# Fitting a minibinder to the helices and loops of adenylate kinase

A protein surface that mixes greasy and charged groups posed an awkward chemical problem: how could a binder cover the hydrocarbon without stranding the charges away from water? The surface in question belonged to adenylate kinase from Dothideomycetes, where short helical stretches and loops placed nonpolar side chains beside acids and arginines. All structures and effects described here came from a prediction model, and real binding may differ.

The target sequence: MALEDTVSKLDILVIGILGGPGSGKGTQCARLEQKYLLKHISIGDVMRAEMEREDSPYASIIKDNMLAGRVGPKELTVGIVKQHIEEAIRKGVCTFVLDGFPRSLDQCEYFENQIAPVRQIIVLDCPEEVLAQRLGSRGRFDDTTADNVSKRMKTFQKATGKVVELFASKQKLATINADQDMDAVSVLLEGTLPDSLKAREHV

The starting 79-residue minibinder: SKKEEALRELKEELQNLHKSYKEQMEAVDKNSKKLSKEEREEKKEEIYDQFLSNMVKIIFRFKPKLTYREIKSVVKKVF

This is the structural model for those sequences.
Amino acid sequence: MALEDTVSKLDILVIGILGGPGSGKGTQCARLEQKYLLKHISIGDVMRAEMEREDSPYASIIKDNMLAGRVGPKELTVGIVKQHIEEAIRKGVCTFVLDGFPRSLDQCEYFENQIAPVRQIIVLDCPEEVLAQRLGSRGRFDDTTADNVSKRMKTFQKATGKVVELFASKQKLATINADQDMDAVSVLLEGTLPDSLKAREHV
Amino acid sequence: SKKEEALRELKEELQNLHKSYKEQMEAVDKNSKKLSKEEREEKKEEIYDQFLSNMVKIIFRFKPKLTYREIKSVVKKVF
């Protein structure tokens, strides 16, 4: 029942992590979750789970938005994320890494009004050419797969650019060169995290 | 019953939303001589985004009264 303006109290720490497909974002977030007392919430994973529910009235919307690379509607995405945050808080976790969020100013503003400030955004920066090679190396020499990767990367860049500019203007943006070995990226990523995140113990 | 009334109200609100959406899309096409092709596409995207936002808001208001499955059934009939 109502716990509920507990979410509005300021003991919640939220980090957004952005990066194009193939940047290693999911792996890095999973590593952080294993090392620190935090909850990794992958926006793609939670939206796919909602899409796969037989009783969800949102499946068509989510599918169409994923195929088009579209962000929104913000009410659906933030509402689902809020449920996951509330569940984690009940289990004693108050630090969150949002994998692939925020991707638009509207999402960010709505999230902050409904849940908590986004403390920081970290971008895993990797040249488009390198991302395409990482995604295409799964078994194709070259092909129509490259066109799909380019389209997805362009959509990612268009949707996130205003968010990145906003957080840079507030000095709440960190950019990490993700064109490196995954362990090197992990070291750099941990170096950008707030000390309060690193101090929180597992329970 | 209150459930039957909620189903009827949800259906009516979604039908009105769908009608408004179609009317807004047609209006963009009728104003085509004042807008470039790119401007028309941008306007249509805005209309679609607002339509989805409004649909989610409507559904959210009915969640306390109806199950997910009942809401899905109405959405499927209207759209």
């Amino acid at each position: 029942m109502a716990l509920e303006d507990t979410v509005s109290k300021l003991d919640i720490l939220v980090i957004g992590i952005l990066g194009g497909p193939g940047s290693g974002k999911g792996t890095q977030c999973a590593r952080l979750e294993q090392k620190y007392l935090l909850k990794h919430i992958s926006i793609g994973d939670v939206m796919r789970a909602e899409m796969e529910r037989e009783d969800s009235p949102y499946a068509s919307i989510i599918k169409d938005n994923m195929l088009a690379g579209r962000v929104g509607p913000k009410e659906l995405t933030v509402g689902i994320v809020k449920q996951h945050i509330e569940e984690a808080i009940r289990k004693g976790v108050c630090t969150f890494v949002l994998d692939g969020f925020p991707r638009s100013l509207d999402q960010c503003e709505y999230f902050e009004n409904q849940i908590a400030p986004v403390r920081q955004i970290i971008v895993l920066d990797c040249p488009e050419e390198v991302l395409a090679q990482r995604l295409g190396s799964r078994g194709r020499f070259d092909d129509t797969t490259a066109d799909n990767v380019s389209k997805r990367m362009k959509t990612f860049q268009k949707a996130t650019g205003k968010v990145v500019e906003l957080f840079a203007s507030k000095q709440k943006l960190a950019t990490i060169n993700a064109d490196q070995d995954m362990d090197a990226v992990s070291v750099l990523l941990e170096g950008t995290l707030p000390d309060s995140l690193k101090a929180r113990e597992h329970v | 019953s209150k459930k039957e009334e909620a189903l009827r109200e949800l259906k009516e609100e979604l039908q009105n939303l769908h009608k408004s959406y179609k009317e807004q899309m047609e209006a963009v096409d009728k104003n085509s001589k004042k807008l470039s092709k790119e401007e028309r596409e941008e306007k249509k995207e805005e209309i679609y985004d607002q339509f989805l936002s409004n649909m989610v808001k409507i559904i959210f208001r009915f969640k306390p009264k109806l199950t997910y499955r009942e809401i899905k059934s109405v959405v499927k009939k209207v759209f």

The binder met the target with its second and third helices. Each step tested a mutation on the template, meaning the best design up to that point.

## Helix 3 and the target's acidic loop

The first step was p.Tyr68Leu. The binder's Tyr68, in helix 3, hydrogen-bonded to the target's Glu50 and lay against Arg53, Asp55, Ser56, Pro57 and Tyr58. In predicted binding, the variant and the template finished about level, so the template stayed. Leucine kept only the contacts with Asp55 and Pro57, suggesting that the tyrosine's hydrogen bond and broad reach contributed less than their appearance implied.

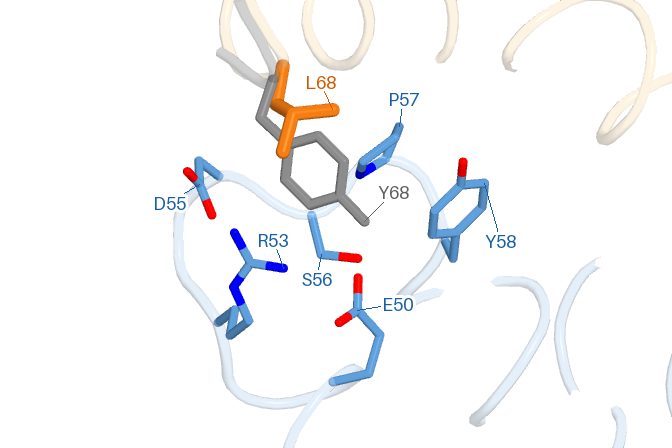
The p.Tyr68Leu site, with the old side chain in gray, the new one in orange, and target residues including Glu50, Asp55 and Pro57 in blue. Dashes in these pictures mark polar contacts in a single prediction; the description keeps to bonds found in a majority of the models.

Next, the binder was altered by p.Lys72Tyr. Lys72, a turn further along, hydrogen-bonded to the backbone of the target's Glu54 and touched Asp55, Ser56 and Pro57. The predicted grip loosened, and lysine was retained. Tyrosine reached only Asp55. A flexible chain ending in a positive charge probably suited this acidic loop better than a rigid ring did.

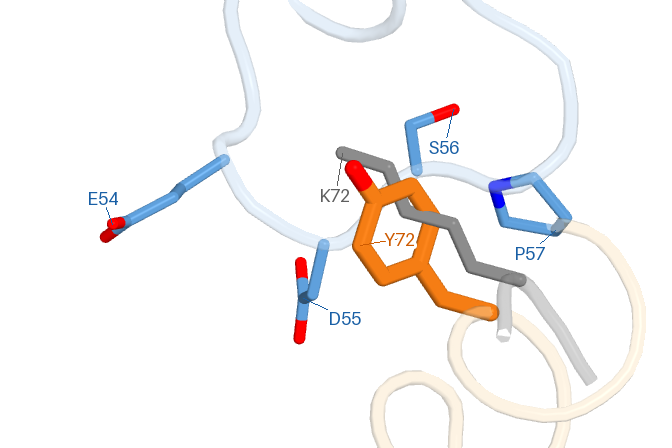
The p.Lys72Tyr mutation beside target residues Glu54, Asp55, Ser56 and Pro57.

## The face of helix 2

The mutation p.Tyr48Phe removed the hydroxyl from a binder tyrosine that rested against the target's Arg70. This variant was predicted to be a much weaker binder than the template and was dropped. The model could not place it reliably, leaving no new contacts to read. Since the ring remained, the hydroxyl seemed to matter, although the Arg70 contact alone did not explain why.

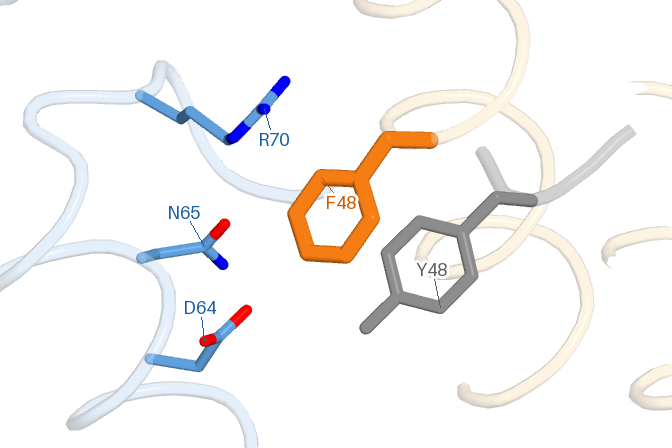
The p.Tyr48Phe mutation with the target's Asp64, Asn65 and Arg70.

Then came p.Leu52Phe, at a binder leucine that touched the target's Ile61 and Pro73. Here predicted binding got far worse, and the template stood. No trustworthy arrangement of the complex emerged. A ring might seem a natural partner for two nonpolar residues, but there may have been too little room for one.

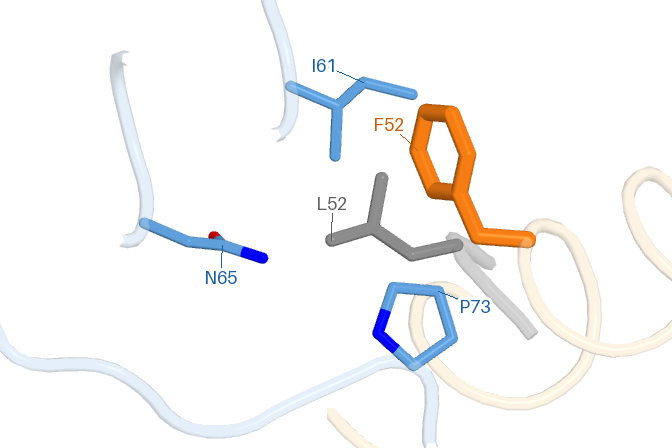
The p.Leu52Phe mutation near target residues Ile61, Asn65 and Pro73.

With p.Val56Ala, the binder lost the branches of a valine that sat against the target's Glu75 and Leu76. Between variant and template, the predicted advantage went to the template by a wide margin. The variant's position on the target was uncertain. Alanine plausibly offered too little hydrocarbon to fill the space beside Leu76.

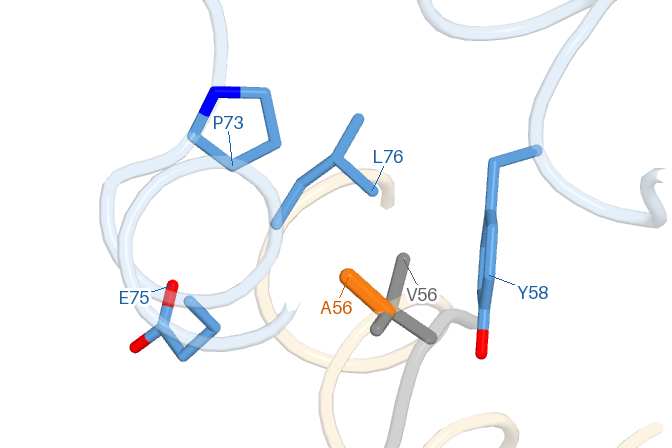
The p.Val56Ala mutation among the target's Tyr58, Pro73, Glu75 and Leu76.

The following step, p.Ser53Met, replaced a binder serine that hydrogen-bonded to the target's Glu75. The modelled hold weakened sharply, so serine stayed. With no dependable structure to inspect, either the missing hydroxyl or the added bulk could have been responsible.

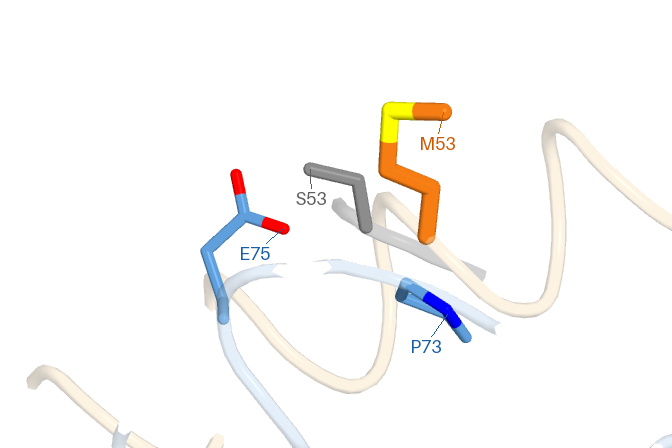
The p.Ser53Met mutation next to the target's Pro73 and Glu75.

The mutation p.Ser53Ala removed the same hydroxyl, the partner of Glu75, without adding bulk. It too made a far weaker predicted binder and was set aside. The model again failed to settle on a complex. Because both a small and a large nonpolar replacement fared badly, the lost hydrogen bond became the likeliest shared cause.

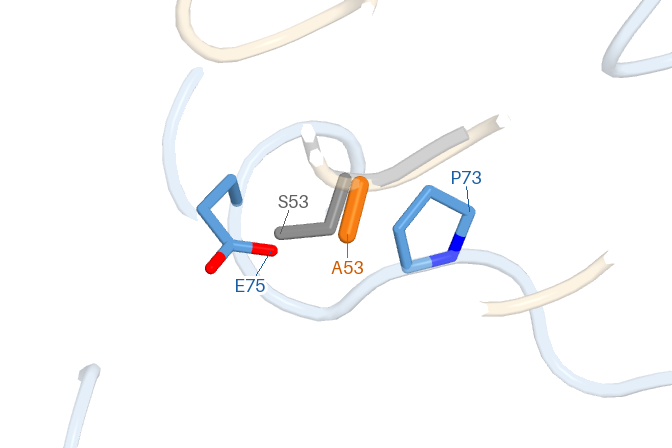
The p.Ser53Ala mutation next to the target's Pro73 and Glu75.

## Charge and bulk across both helices

Back in helix 3, p.Tyr68Lys put a positive charge in place of the binder tyrosine that spanned the target's Glu50, Arg53 and the loop beyond. Predicted binding fell steeply, and the mutation was discarded. No reliable placement was found. Leucine had been tolerated, so losing the ring was an unlikely explanation. Despite the acids nearby, lysine may have been repelled by the target's Arg53.

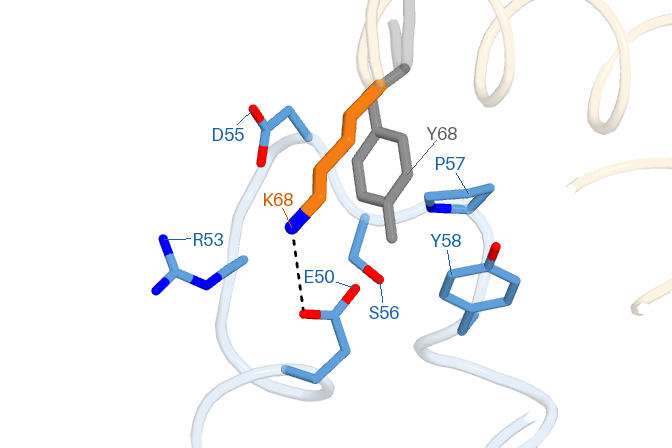
The p.Tyr68Lys mutation with target residues including Glu50, Arg53 and Asp55.

In helix 2, p.Tyr48Gln exchanged the binder's ring beside the target's Arg70 for a flexible amide. The comparison of predicted binding strongly favored the template, which was kept. The variant's docking was too uncertain to interpret. As neither phenylalanine nor glutamine could stand in, the position appeared to need ring and hydroxyl together.

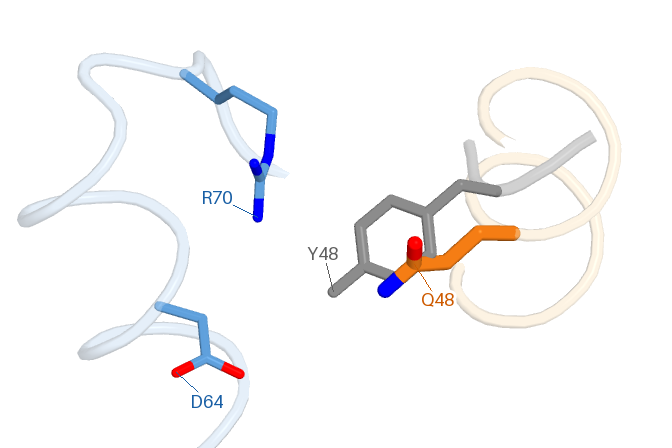
The p.Tyr48Gln mutation near the target's Asp64 and Arg70.

The binder was next changed by p.Val56Phe, enlarging the valine that touched the target's Glu75 and Leu76. Its expected grip slackened greatly, and valine remained. This variant also lacked a credible bound structure. Taken with the alanine result, that suggested a snug space which alanine underfilled and phenylalanine overfilled.

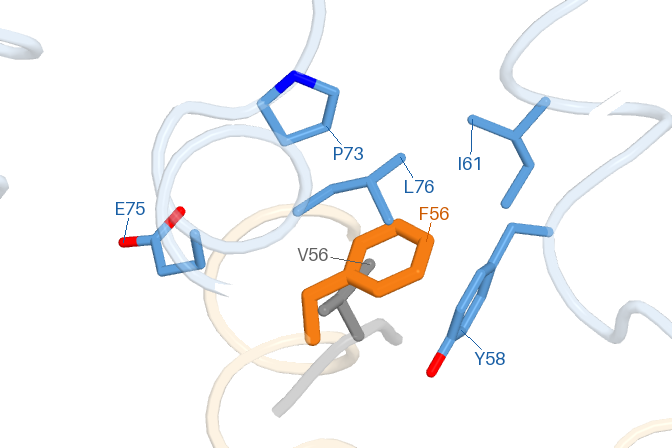
The p.Val56Phe mutation among target residues Tyr58, Ile61, Pro73, Glu75 and Leu76.

The mutation p.Arg69Lys swapped one basic residue for another in helix 3, where the binder's Arg69 only grazed the target's Asp55. The variant was predicted to be about as effective a binder as the template and was not adopted. Lysine brushed Asp55 just as lightly, so preserving the charge at such a marginal contact probably changed little.

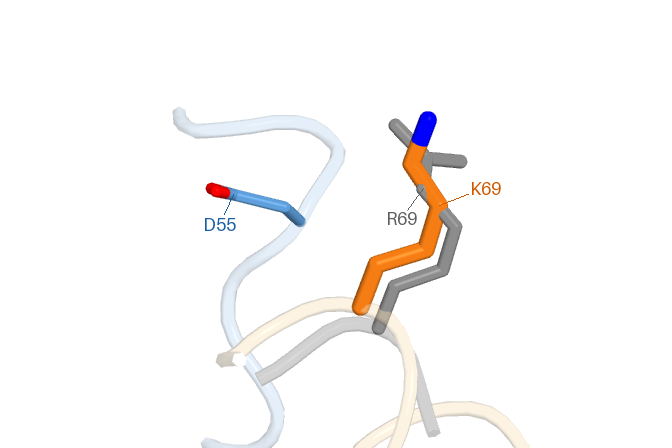
The p.Arg69Lys mutation beside the target's Asp55.

For p.Leu52Ser, the helix 2 leucine lying against the target's Ile61 and Pro73 gave way to a small polar residue. Predicted binding got better, and this variant became the template. Serine still touched both partners, while the binder's Val56 gained a contact with the target's Tyr58. Less bulk may have let the helix settle closer, an interpretation consistent with the poor showing of phenylalanine at position 52.

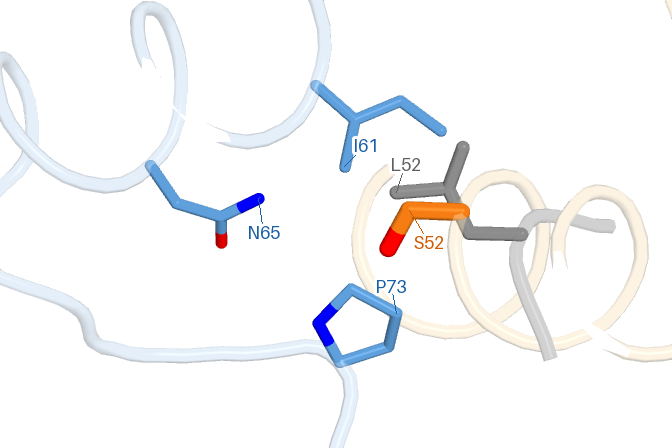
The p.Leu52Ser mutation near target residues Ile61, Asn65 and Pro73.

## Helix 3 beside the target's Arg53 and Pro57

On the Ser52 template, the binder's Tyr68 still touched the target's Arg53 and the stretch from Asp55 to Tyr58, but no longer Glu50. Setting p.Tyr68Trp against this template gave a near tie in predicted binding, so tyrosine stayed. Tryptophan contacted Asp55, Pro57 and Tyr58, and the binder's Val56 lost touch with the target's Pro73. A larger ring apparently bought nothing here.

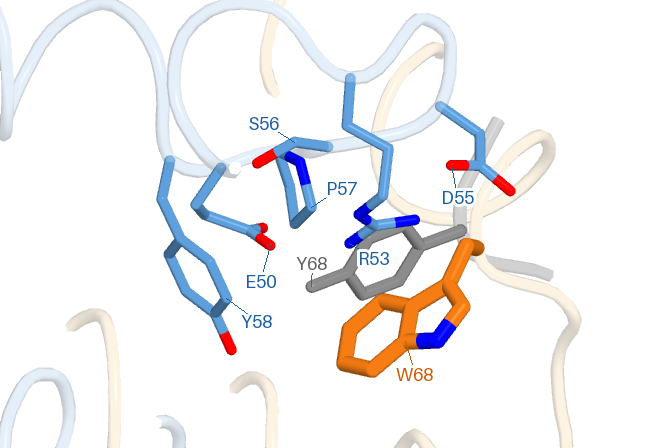
The p.Tyr68Trp mutation with target residues including Asp55, Pro57 and Tyr58.

The binder was then altered by p.Tyr68Asp, replacing that same loop-covering ring with a short acid. The predicted grip tightened, and the mutation joined Ser52 in the template. Asp68 formed a salt bridge with the target's Arg53 and touched Asp55 and Pro57. Elsewhere, the binder's Arg69 gained a salt bridge with the target's Asp55, its Phe60 met the target's Tyr58, and its Ser52 lost contact with the target's Ile61. Charge offered the simplest reading of position 68: neutral replacements changed little, a positive one hurt, and a negative one helped.

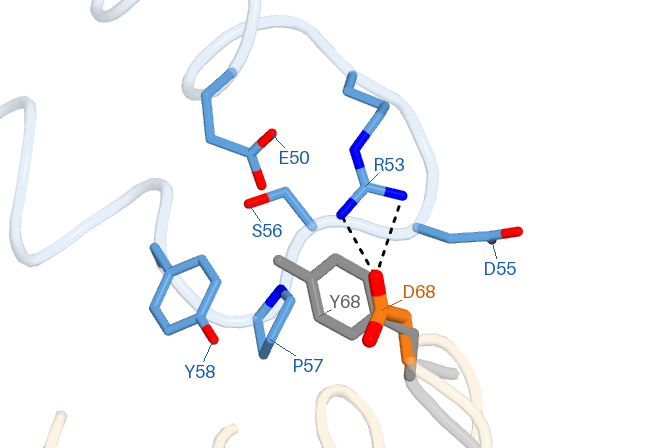
The p.Tyr68Asp mutation with target residues including Arg53, Asp55 and Pro57.

The mutation p.Ile71Val shortened a helix 3 isoleucine that leaned on the target's Pro57. The variant was expected to bind about as well as the template, which was left unchanged. Valine kept the proline contact. The binder's Ser52 regained the target's Ile61 while its Ile59 lost Pro57, and these small shifts may have cancelled out.

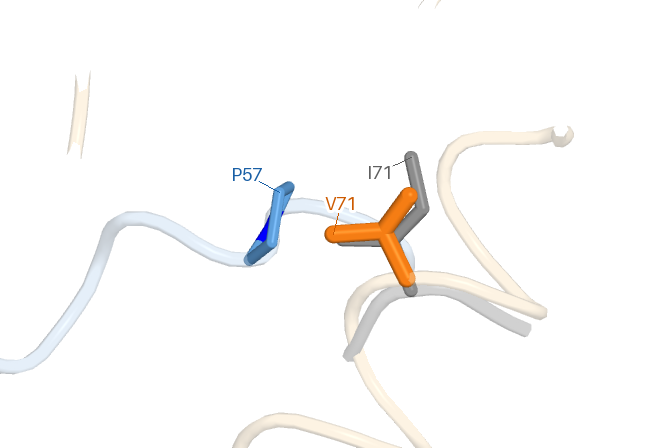
The p.Ile71Val mutation against the target's Pro57.

## The whole interface

The best design carried p.Leu52Ser and p.Tyr68Asp. It was predicted to bind far better than the starting design, with a confidently modelled interface.

Its sequence: SKKEEALRELKEELQNLHKSYKEQMEAVDKNSKKLSKEEREEKKEEIYDQFSSNMVKIIFRFKPKLTDREIKSVVKKVF

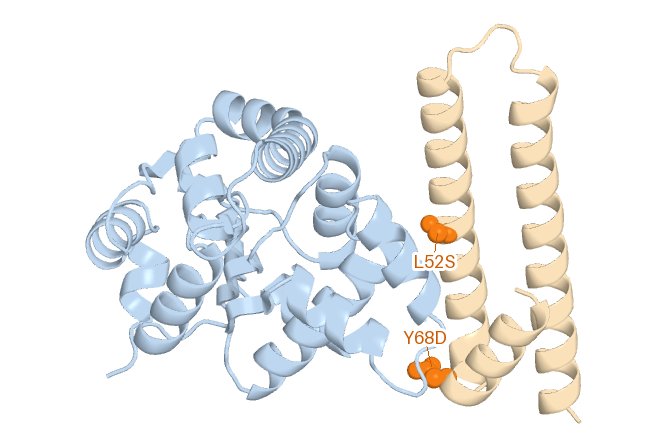
The final complex, with the target in pale blue, the binder in pale orange, and the side chains that differ from the start as orange spheres.

Along the binder's helix 2, the predictions favored a close fit with well-placed hydroxyls. Position 48 called for tyrosine, which in the final model hydrogen-bonded to the target's Asp64, a possible explanation for its sensitivity. Position 52 did best with a small serine beside the target's Pro73, position 53 with a serine bonding to Glu75, and position 56 with a medium-sized valine among Tyr58, Pro73, Glu75 and Leu76. The binder's Met55, Ile59 and Phe60 added nonpolar cover, while its Glu45 and Lys57 paired with the target's Arg70 and Glu75, though none of these was varied.

Along helix 3, the predictions favored charges matched to individual neighbors: an acid at 68 for the target's Arg53, a base at 69 for Asp55, and lysine at 72 for the Glu54 backbone. Either isoleucine or valine served at 71 against Pro57. The changes to avoid, by the same predictions, were aromatic rings at binder positions 52, 56 and 72, shrinking Val56, losing the hydroxyl at 48 or 53, and placing a positive charge at 68.